The target is a DNA-binding helix-turn-helix domain protein from Gammaproteobacteria, possibly one domain of a longer chain.

Target sequence: MVTTGSWIQALQAWADQQLSLGNKGILDEATPLFERTLIDIALKHTAGRRRDAANLLGWGRNTLTRKIKELGTTHSTGAKSE

The starting binder is an antibody Fv, numbered sequentially along each chain: VH: QVQLQQSGAELVKPGASVKLSCKASGYTFKVFEMNWVRQRPEQGLEWIGWIYAFFGNTQYNEKFKGKATLTTDTSSSTAYMQLSRLTSEDSAVYFCARELTTFILDYWGQGTLVTVSA VL: DIVMTQSPATLSVTPGDRVSLSCRASQSVGELLHWYQQKSHESPRLLIKYVDDLESGIPSRFSGSGSGSDFTLSINSVEPEDVGVYYCQNTYNEPPTFGAGTKLELK

Structure prediction before any mutation:
Amino acid sequence: MVTTGSWIQALQAWADQQLSLGNKGILDEATPLFERTLIDIALKHTAGRRRDAANLLGWGRNTLTRKIKELGTTHSTGAKSE
Amino acid sequence: QVQLQQSGAELVKPGASVKLSCKASGYTFKVFEMNWVRQRPEQGLEWIGWIYAFFGNTQYNEKFKGKATLTTDTSSSTAYMQLSRLTSEDSAVYFCARELTTFILDYWGQGTLVTVSA
Amino acid sequence: DIVMTQSPATLSVTPGDRVSLSCRASQSVGELLHWYQQKSHESPRLLIKYVDDLESGIPSRFSGSGSGSDFTLSINSVEPEDVGVYYCQNTYNEPPTFGAGTKLELK
Repeated sequence: MVTTGSWIQALQAWADQQLSLGNKGILDEATPLFERTLIDIALKHTAGRRRDAANLLGWGRNTLTRKIKELGTTHSTGAKSE
Repeated sequence: QVQLQQSGAELVKPGASVKLSCKASGYTFKVFEMNWVRQRPEQGLEWIGWIYAFFGNTQYNEKFKGKATLTTDTSSSTAYMQLSRLTSEDSAVYFCARELTTFILDYWGQGTLVTVSA
Repeated sequence: DIVMTQSPATLSVTPGDRVSLSCRASQSVGELLHWYQQKSHESPRLLIKYVDDLESGIPSRFSGSGSGSDFTLSINSVEPEDVGVYYCQNTYNEPPTFGAGTKLELK
């Protein structure tokens, strides 16, 4: 069993290392990694039933579908689309 | 555009090894597992394994353990598969493919033909 | 390993036909069933994920249905460019496995 402190500490260590190396834009890796991990786990628990997986994540059904689609697009920060 | 560009065709003798490459562009390489799939002549698709550049971990189909070795070079966004101790049964097209969500492959390379001939 | 059985092995059609391709899993896979299309001399292309979720850029004439162990890919009006091999894939267990494919060809 992983406690909250354990994975938070790992995230802190990773982020500190990235910034110490001079890397920028670390959310371009961190955000999709976080969301993708939770989506995968929810879909595993529901054997692919998307409505049920969305409910487990606290999302509407359309939100899960949109998030999966967004994961499939280019990495050039979907949030900076202008 | 997401693109996976694979290395060129290989003609090799039995017992040799070959290292295939798959260069990725258009996405954050480390966030998505790279999968490899074999297609033998007039046969279907067989999953070989994946590698996850973020953590460096791999998962292999038991059938290919000892045959295939997966690595990456994150600085060049390139995944590699080495095939060892080749026999004629290893003659196939080998694809790399990006994993969208667990085992679902949304972008594929063009394939690399490996021909093992005495 | 979960065995995916596709039928028919080959389906000869005329443009405009409505066709259905069957995929059966050796055990329930829930809705973790996906379809790929492979045209001659090309790589596979993801067509449908999670039974019925059409990938972006795939024509609406394609649809999927089923659950558990029995699944269907439907093309409501076949076009000549639809010629190729269609594979189903389960992602329920490791290893993920593919069916042997259904070859769609013109009469």

The site is mostly helical. The heavy chain meets target W14, E29, L33, R36, D40, I68 and L71, while the light chain covers L43, the A47–R49 loop and R50. Binder residues are marked heavy or light, and unmarked residues are the target's. All structures and binding outcomes here are computed, and none is measured.

What does heavy Y52W do? The tyrosine, in CDR-H2, rests against L33. This candidate outperforms the start in silico and becomes the reference, the design that subsequent mutations build on and are compared with. Tryptophan keeps the L33 contact and heavy V31 now reaches L33 too, so the benefit may lie in how the neighbouring loop settles.

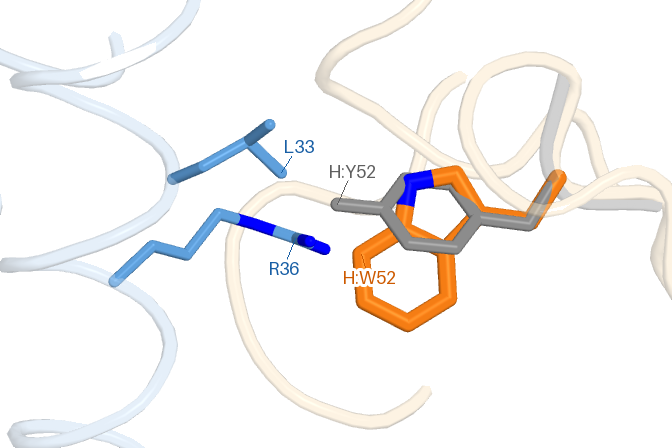
Heavy Y52W beside L33 and R36, with the old side chain gray, the new one orange and target residues blue. The close-ups each come from a single predicted structure, whose polar contacts are dashed; some don't hold up in repeat predictions, and the text doesn't count them.

How does heavy T28S + light D52G fare? The threonine lies against E29, and the aspartate forms a salt bridge with R50. Predicted affinity is about level, so the reference stays. Serine only grazes D28, glycine hardly reaches R50, and heavy K30 loses its E29 bridge. New packing on I68 by heavy T101, light K49 and light Y50 may compensate.

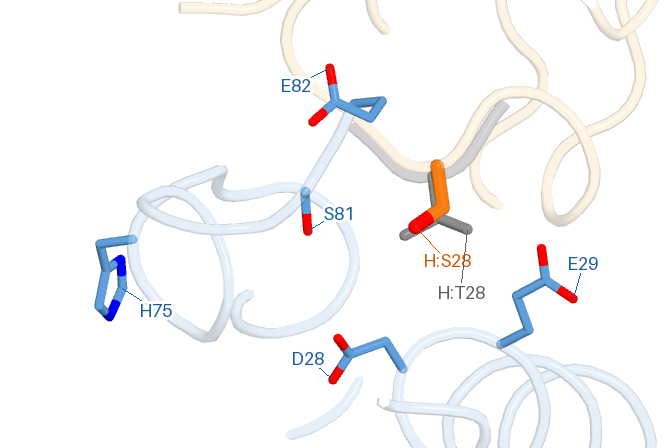
Heavy T28S near D28, E29 and H75.

What comes of heavy K30R + heavy E99T? The lysine pairs with E29, while the glutamate holds R36 by a salt bridge and a backbone hydrogen bond. Predicted affinity increases, and both mutations enter the reference. Arginine keeps the E29 bridge and adds packing there, whereas threonine merely brushes R36. The broader arginine head may suit E29, but neither mutation is tested alone.

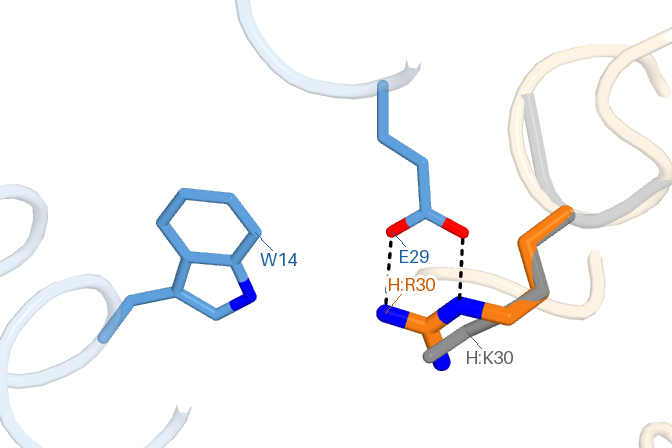
Heavy K30R with W14 and E29.

Does heavy L100I matter? This CDR-H3 leucine sits against I68 and L71, its backbone hydrogen-bonded to R36. The mutation is predicted to be harmless, without advantage, and is not kept. Isoleucine retains only L71, and light Y50 trades its backbone bond to R50 for contact with G48. The contacts do not explain why these losses cost so little.

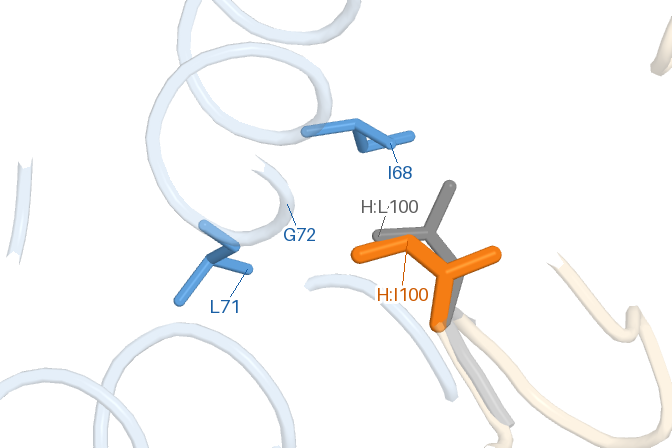
Heavy L100I beside I68, L71 and G72.

What about heavy V31T + light D53R? The valine nestles among E29, P32 and L33 with a backbone bond to R36, and the aspartate bridges to R50. The result is a large predicted loss, and the reference stands. Threonine gives up P32 and L33, and arginine puts a positive charge beside R50. Heavy L100 also loses I68, and light Y50 its R50 bond. Repulsion and poorer nonpolar packing could both contribute.

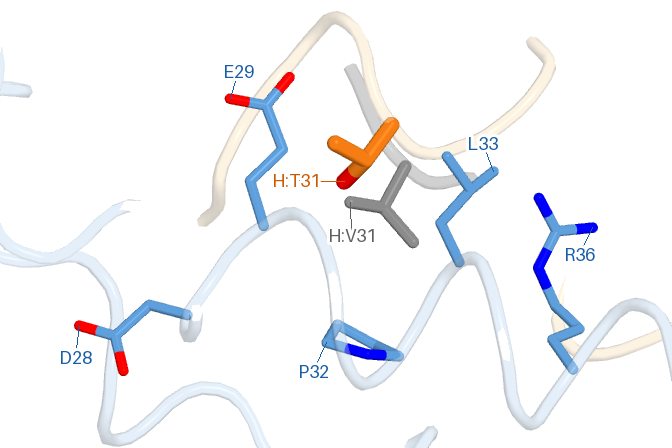
Heavy V31T among E29, P32, L33 and R36.

Where does light L32N + light Y50F lead? The leucine covers A47 and G48, while the tyrosine lies on L43 and R50 with a backbone bond to the latter. The predicted effect is neutral, leaving the reference unchanged. Asparagine hydrogen-bonds to the A47 backbone, phenylalanine loses the R50 bond but adds G48 and I68, and heavy T101 bonds to D40. These exchanges seem to balance.

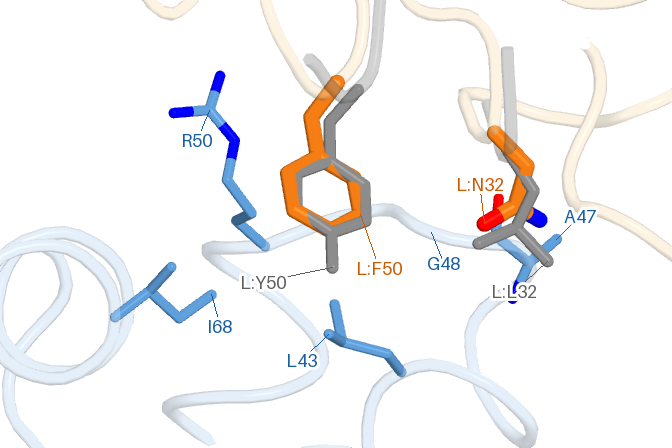
Light L32N + light Y50F with L43, A47, G48, R50 and I68.

How does heavy T101I compare? The threonine skims R36, I39, D40, I68 and L71. The candidate roughly ties with the reference in silico and is set aside. Isoleucine presses on D40 and light Y50 gains G48, but the backbone bonds from heavy T102 to D40 and light Y50 to R50 disappear, perhaps cancelling the added packing.

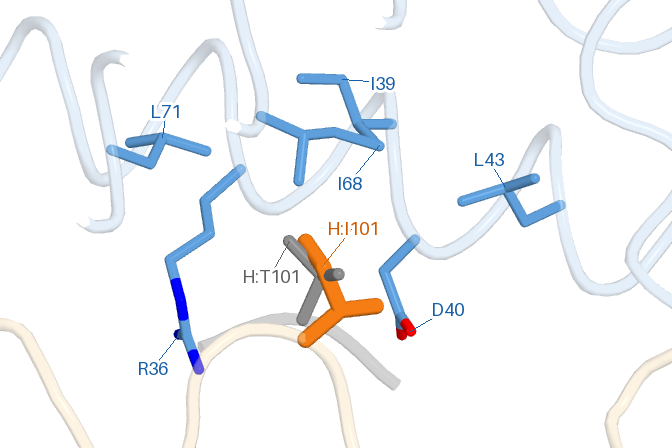
Heavy T101I among R36, I39, D40, L43, I68 and L71.

What follows from heavy F32I + heavy T99L? The phenylalanine leans on R36, which the threonine scarcely reaches. Predicted affinity decreases, and the pair is dropped. Both new residues only graze R36. Heavy V31 loses P32 and its R36 bond, and heavy R30 its packing on E29. A flat ring against the arginine may help seat CDR-H1, though the leucine could share responsibility.

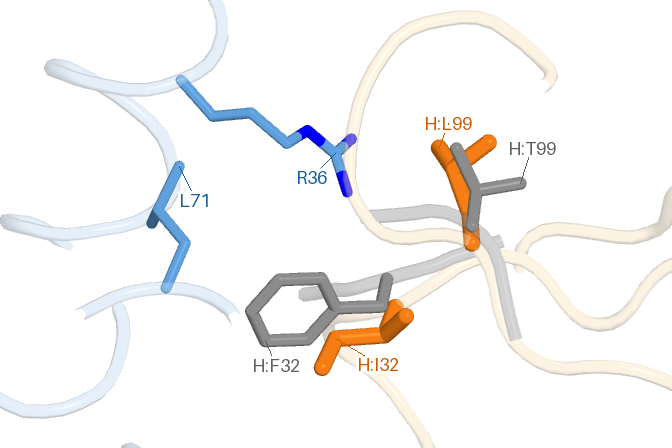
Heavy F32I + heavy T99L near R36 and L71.

What is the effect of heavy R30Y? The arginine lies along E29 and pairs with its charge. This candidate underperforms by a wide margin in silico and is discarded. Tyrosine contacts W14 and E29 and hydrogen-bonds to the latter, but the salt bridge is gone and heavy V31 loses E29 and P32. A neutral ring apparently cannot replace the positive charge of lysine or arginine.

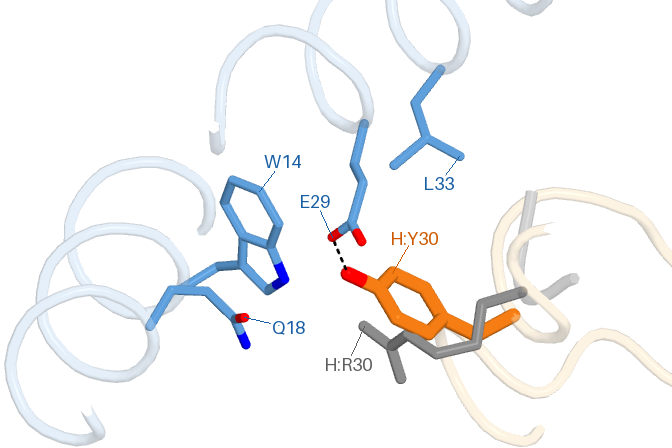
Heavy R30Y with W14, Q18, E29 and L33.

How does light G30E + light Y50V turn out? The glycine just reaches A47, and the tyrosine lies across L43 and R50. The predicted effect is strongly negative, so neither is kept. The complex cannot be modelled with confidence, leaving the new contacts unknown. Losing the aromatic ring is one possible cause, and replacing a flexible glycine with a charged residue is another.

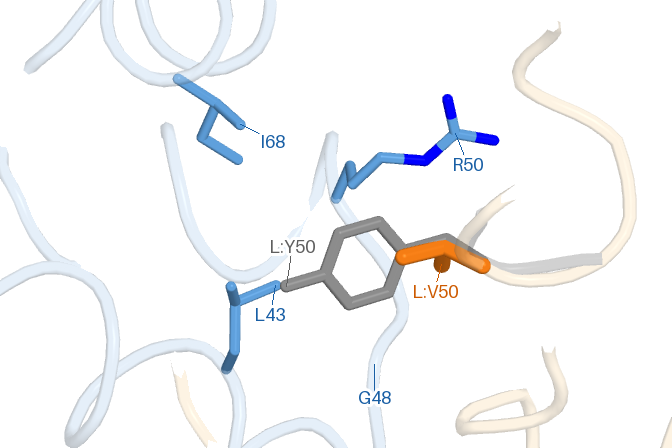
Light Y50V, laid onto the reference's pose, with L43, G48, R50 and I68.

Does heavy G26Y + heavy T28I make a difference? The glycine has faint contact with T74, as does the threonine with D28. Predicted affinity hardly moves, and the reference remains. Tyrosine brushes H75, while isoleucine settles against D28 and E29. Nonpolar bulk probably gains little against these acidic side chains.

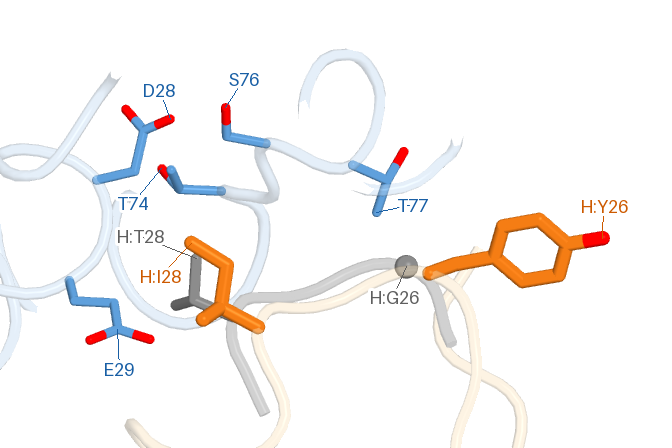
Heavy G26Y + heavy T28I near D28, E29 and T74.

What happens with heavy Y107F + light L32Y? The heavy tyrosine skims G72, and the leucine rests on A47 and G48. There is no clear predicted gain or loss, so neither is adopted. Phenylalanine stays marginal. The new tyrosine adds L43 packing and bonds to the L43 and K44 backbones, and light K49 reaches I68. Backbone bonds lost by heavy V31, heavy T102 and light Y50 may offset this.

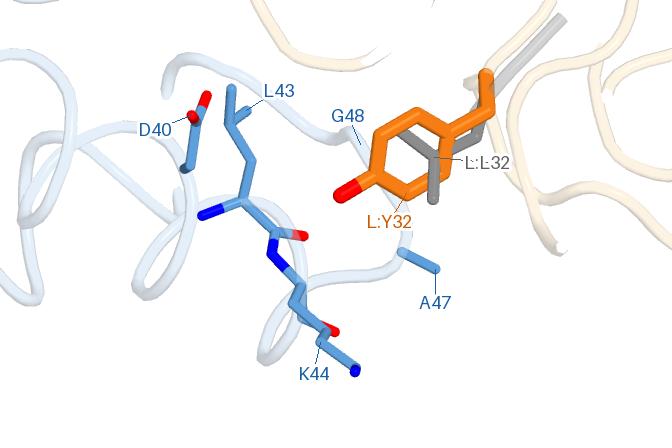
Light L32Y beside L43, K44, A47 and G48.

And heavy F54Y + light G30L? The phenylalanine sits on W14 and L33, and the glycine grazes A47. The pair is predicted to be very harmful and is rejected. Tyrosine keeps L33 but leaves W14 and hydrogen-bonds to E29, on which heavy R30 no longer packs. Leucine meets A47, and light Y50 loses its R50 bond. The hydroxyl may draw the ring off its hydrophobic patch, although both candidates that replace light G30 fare poorly.

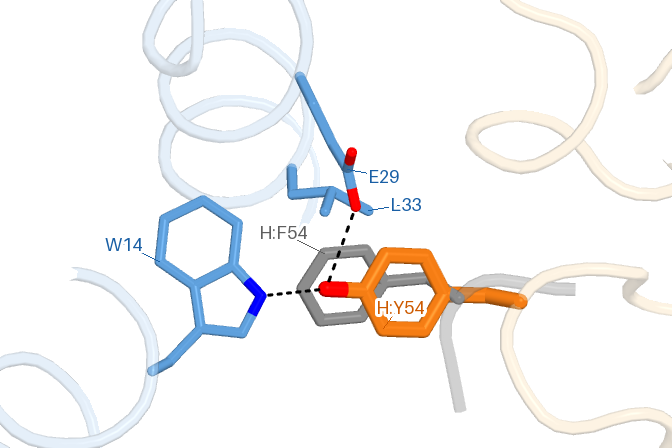
Heavy F54Y with W14, E29 and L33.

What does heavy W52H + heavy A53P bring? The tryptophan rests on L33, and the alanine has no lasting target contact. The predicted effect is positive, making this the reference. Histidine only brushes L33 and R36, proline has no stable contact, and heavy E33 comes near the like-charged D40. These contacts do not explain the gain, though proline might stiffen CDR-H2 in a useful shape.

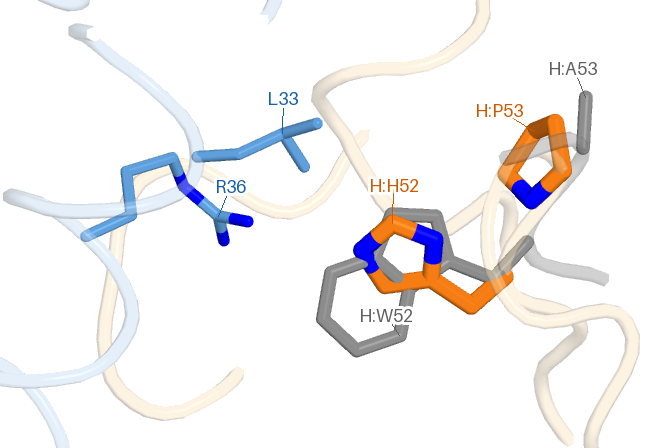
Heavy W52H + heavy A53P near L33 and R36.

How does heavy I104V + light L32F perform? The isoleucine makes no consistent target contact, and the leucine covers A47 and G48. The candidate about matches the reference in silico and is not retained. Valine stays clear, phenylalanine extends to L43 and K44, and light K49 gains I68, while light Y50 loses its R50 bond. As with light L32Y, wider coverage seems to add little.

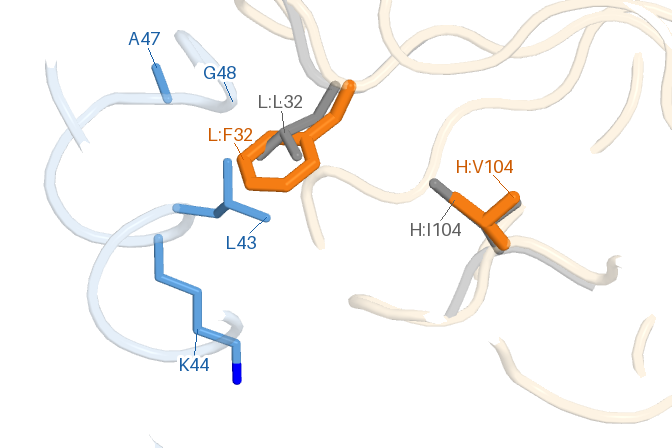
Heavy I104V + light L32F with L43, K44, A47 and G48.

What of heavy I104V + light V29I? The heavy isoleucine stands apart from the target, and the light valine just reaches A47. Predicted affinity is essentially unchanged, and the reference holds. Each replacement behaves like its predecessor, though light Y50 again loses its R50 bond. Such conservative changes are probably too peripheral to matter.

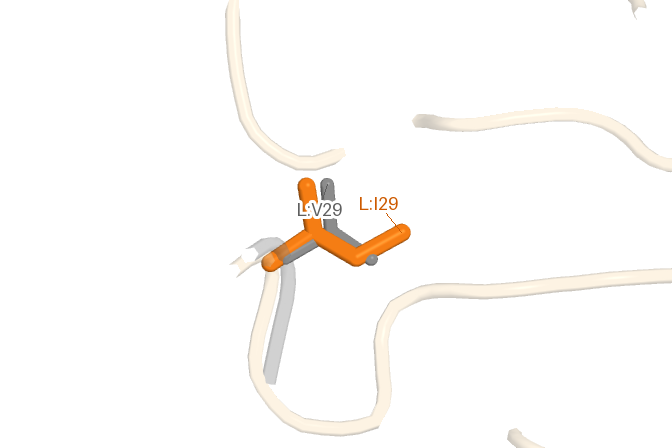
Light V29I, with no target residue close enough to draw.

Which design is best overall? It carries heavy K30R + Y52H + A53P + E99T with the original light chain. It far outperforms the start in silico, and its interface is predicted with confidence.

Final sequence: VH: QVQLQQSGAELVKPGASVKLSCKASGYTFRVFEMNWVRQRPEQGLEWIGWIHPFFGNTQYNEKFKGKATLTTDTSSSTAYMQLSRLTSEDSAVYFCARTLTTFILDYWGQGTLVTVSA VL: DIVMTQSPATLSVTPGDRVSLSCRASQSVGELLHWYQQKSHESPRLLIKYVDDLESGIPSRFSGSGSGSDFTLSINSVEPEDVGVYYCQNTYNEPPTFGAGTKLELK

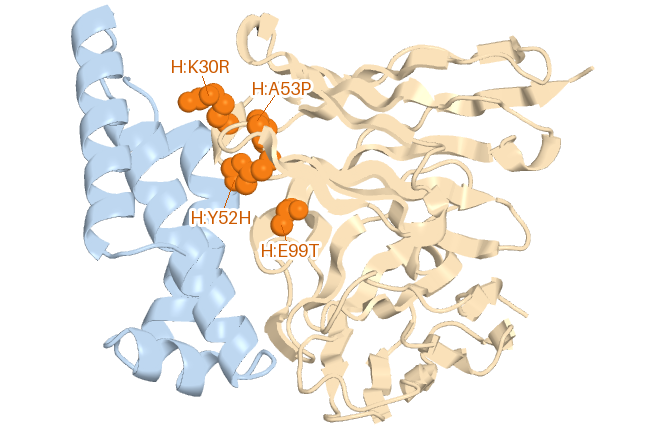
The final complex, with the target pale blue, the binder pale orange and side chains that differ from the start as orange spheres.

What does this target want from a binder? The predictions favor a positive residue at heavy 30 facing E29, and nonpolar side chains at heavy 31 and 54 over P32, L33 and W14. The favored design surrounds R36 with aromatic heavy F32, acidic heavy E33 and backbone bonds, while heavy 100–102 cover I39, D40, L43, I68 and L71. Histidine and proline at heavy 52 and 53 are favored as a pair. Light E31 and light L32 hold the A47 loop, and R50 meets an aromatic ring at light 50 and acids at light 52 and 53, of which light D52 appears dispensable.

The clearest thing to avoid is trading the charge at heavy 30 for tyrosine. From paired mutations only, the predictions also caution against a positive charge beside R50, added hydroxyls at heavy 31 or 54, removing the rings at heavy 32 or light 50, and replacing light G30.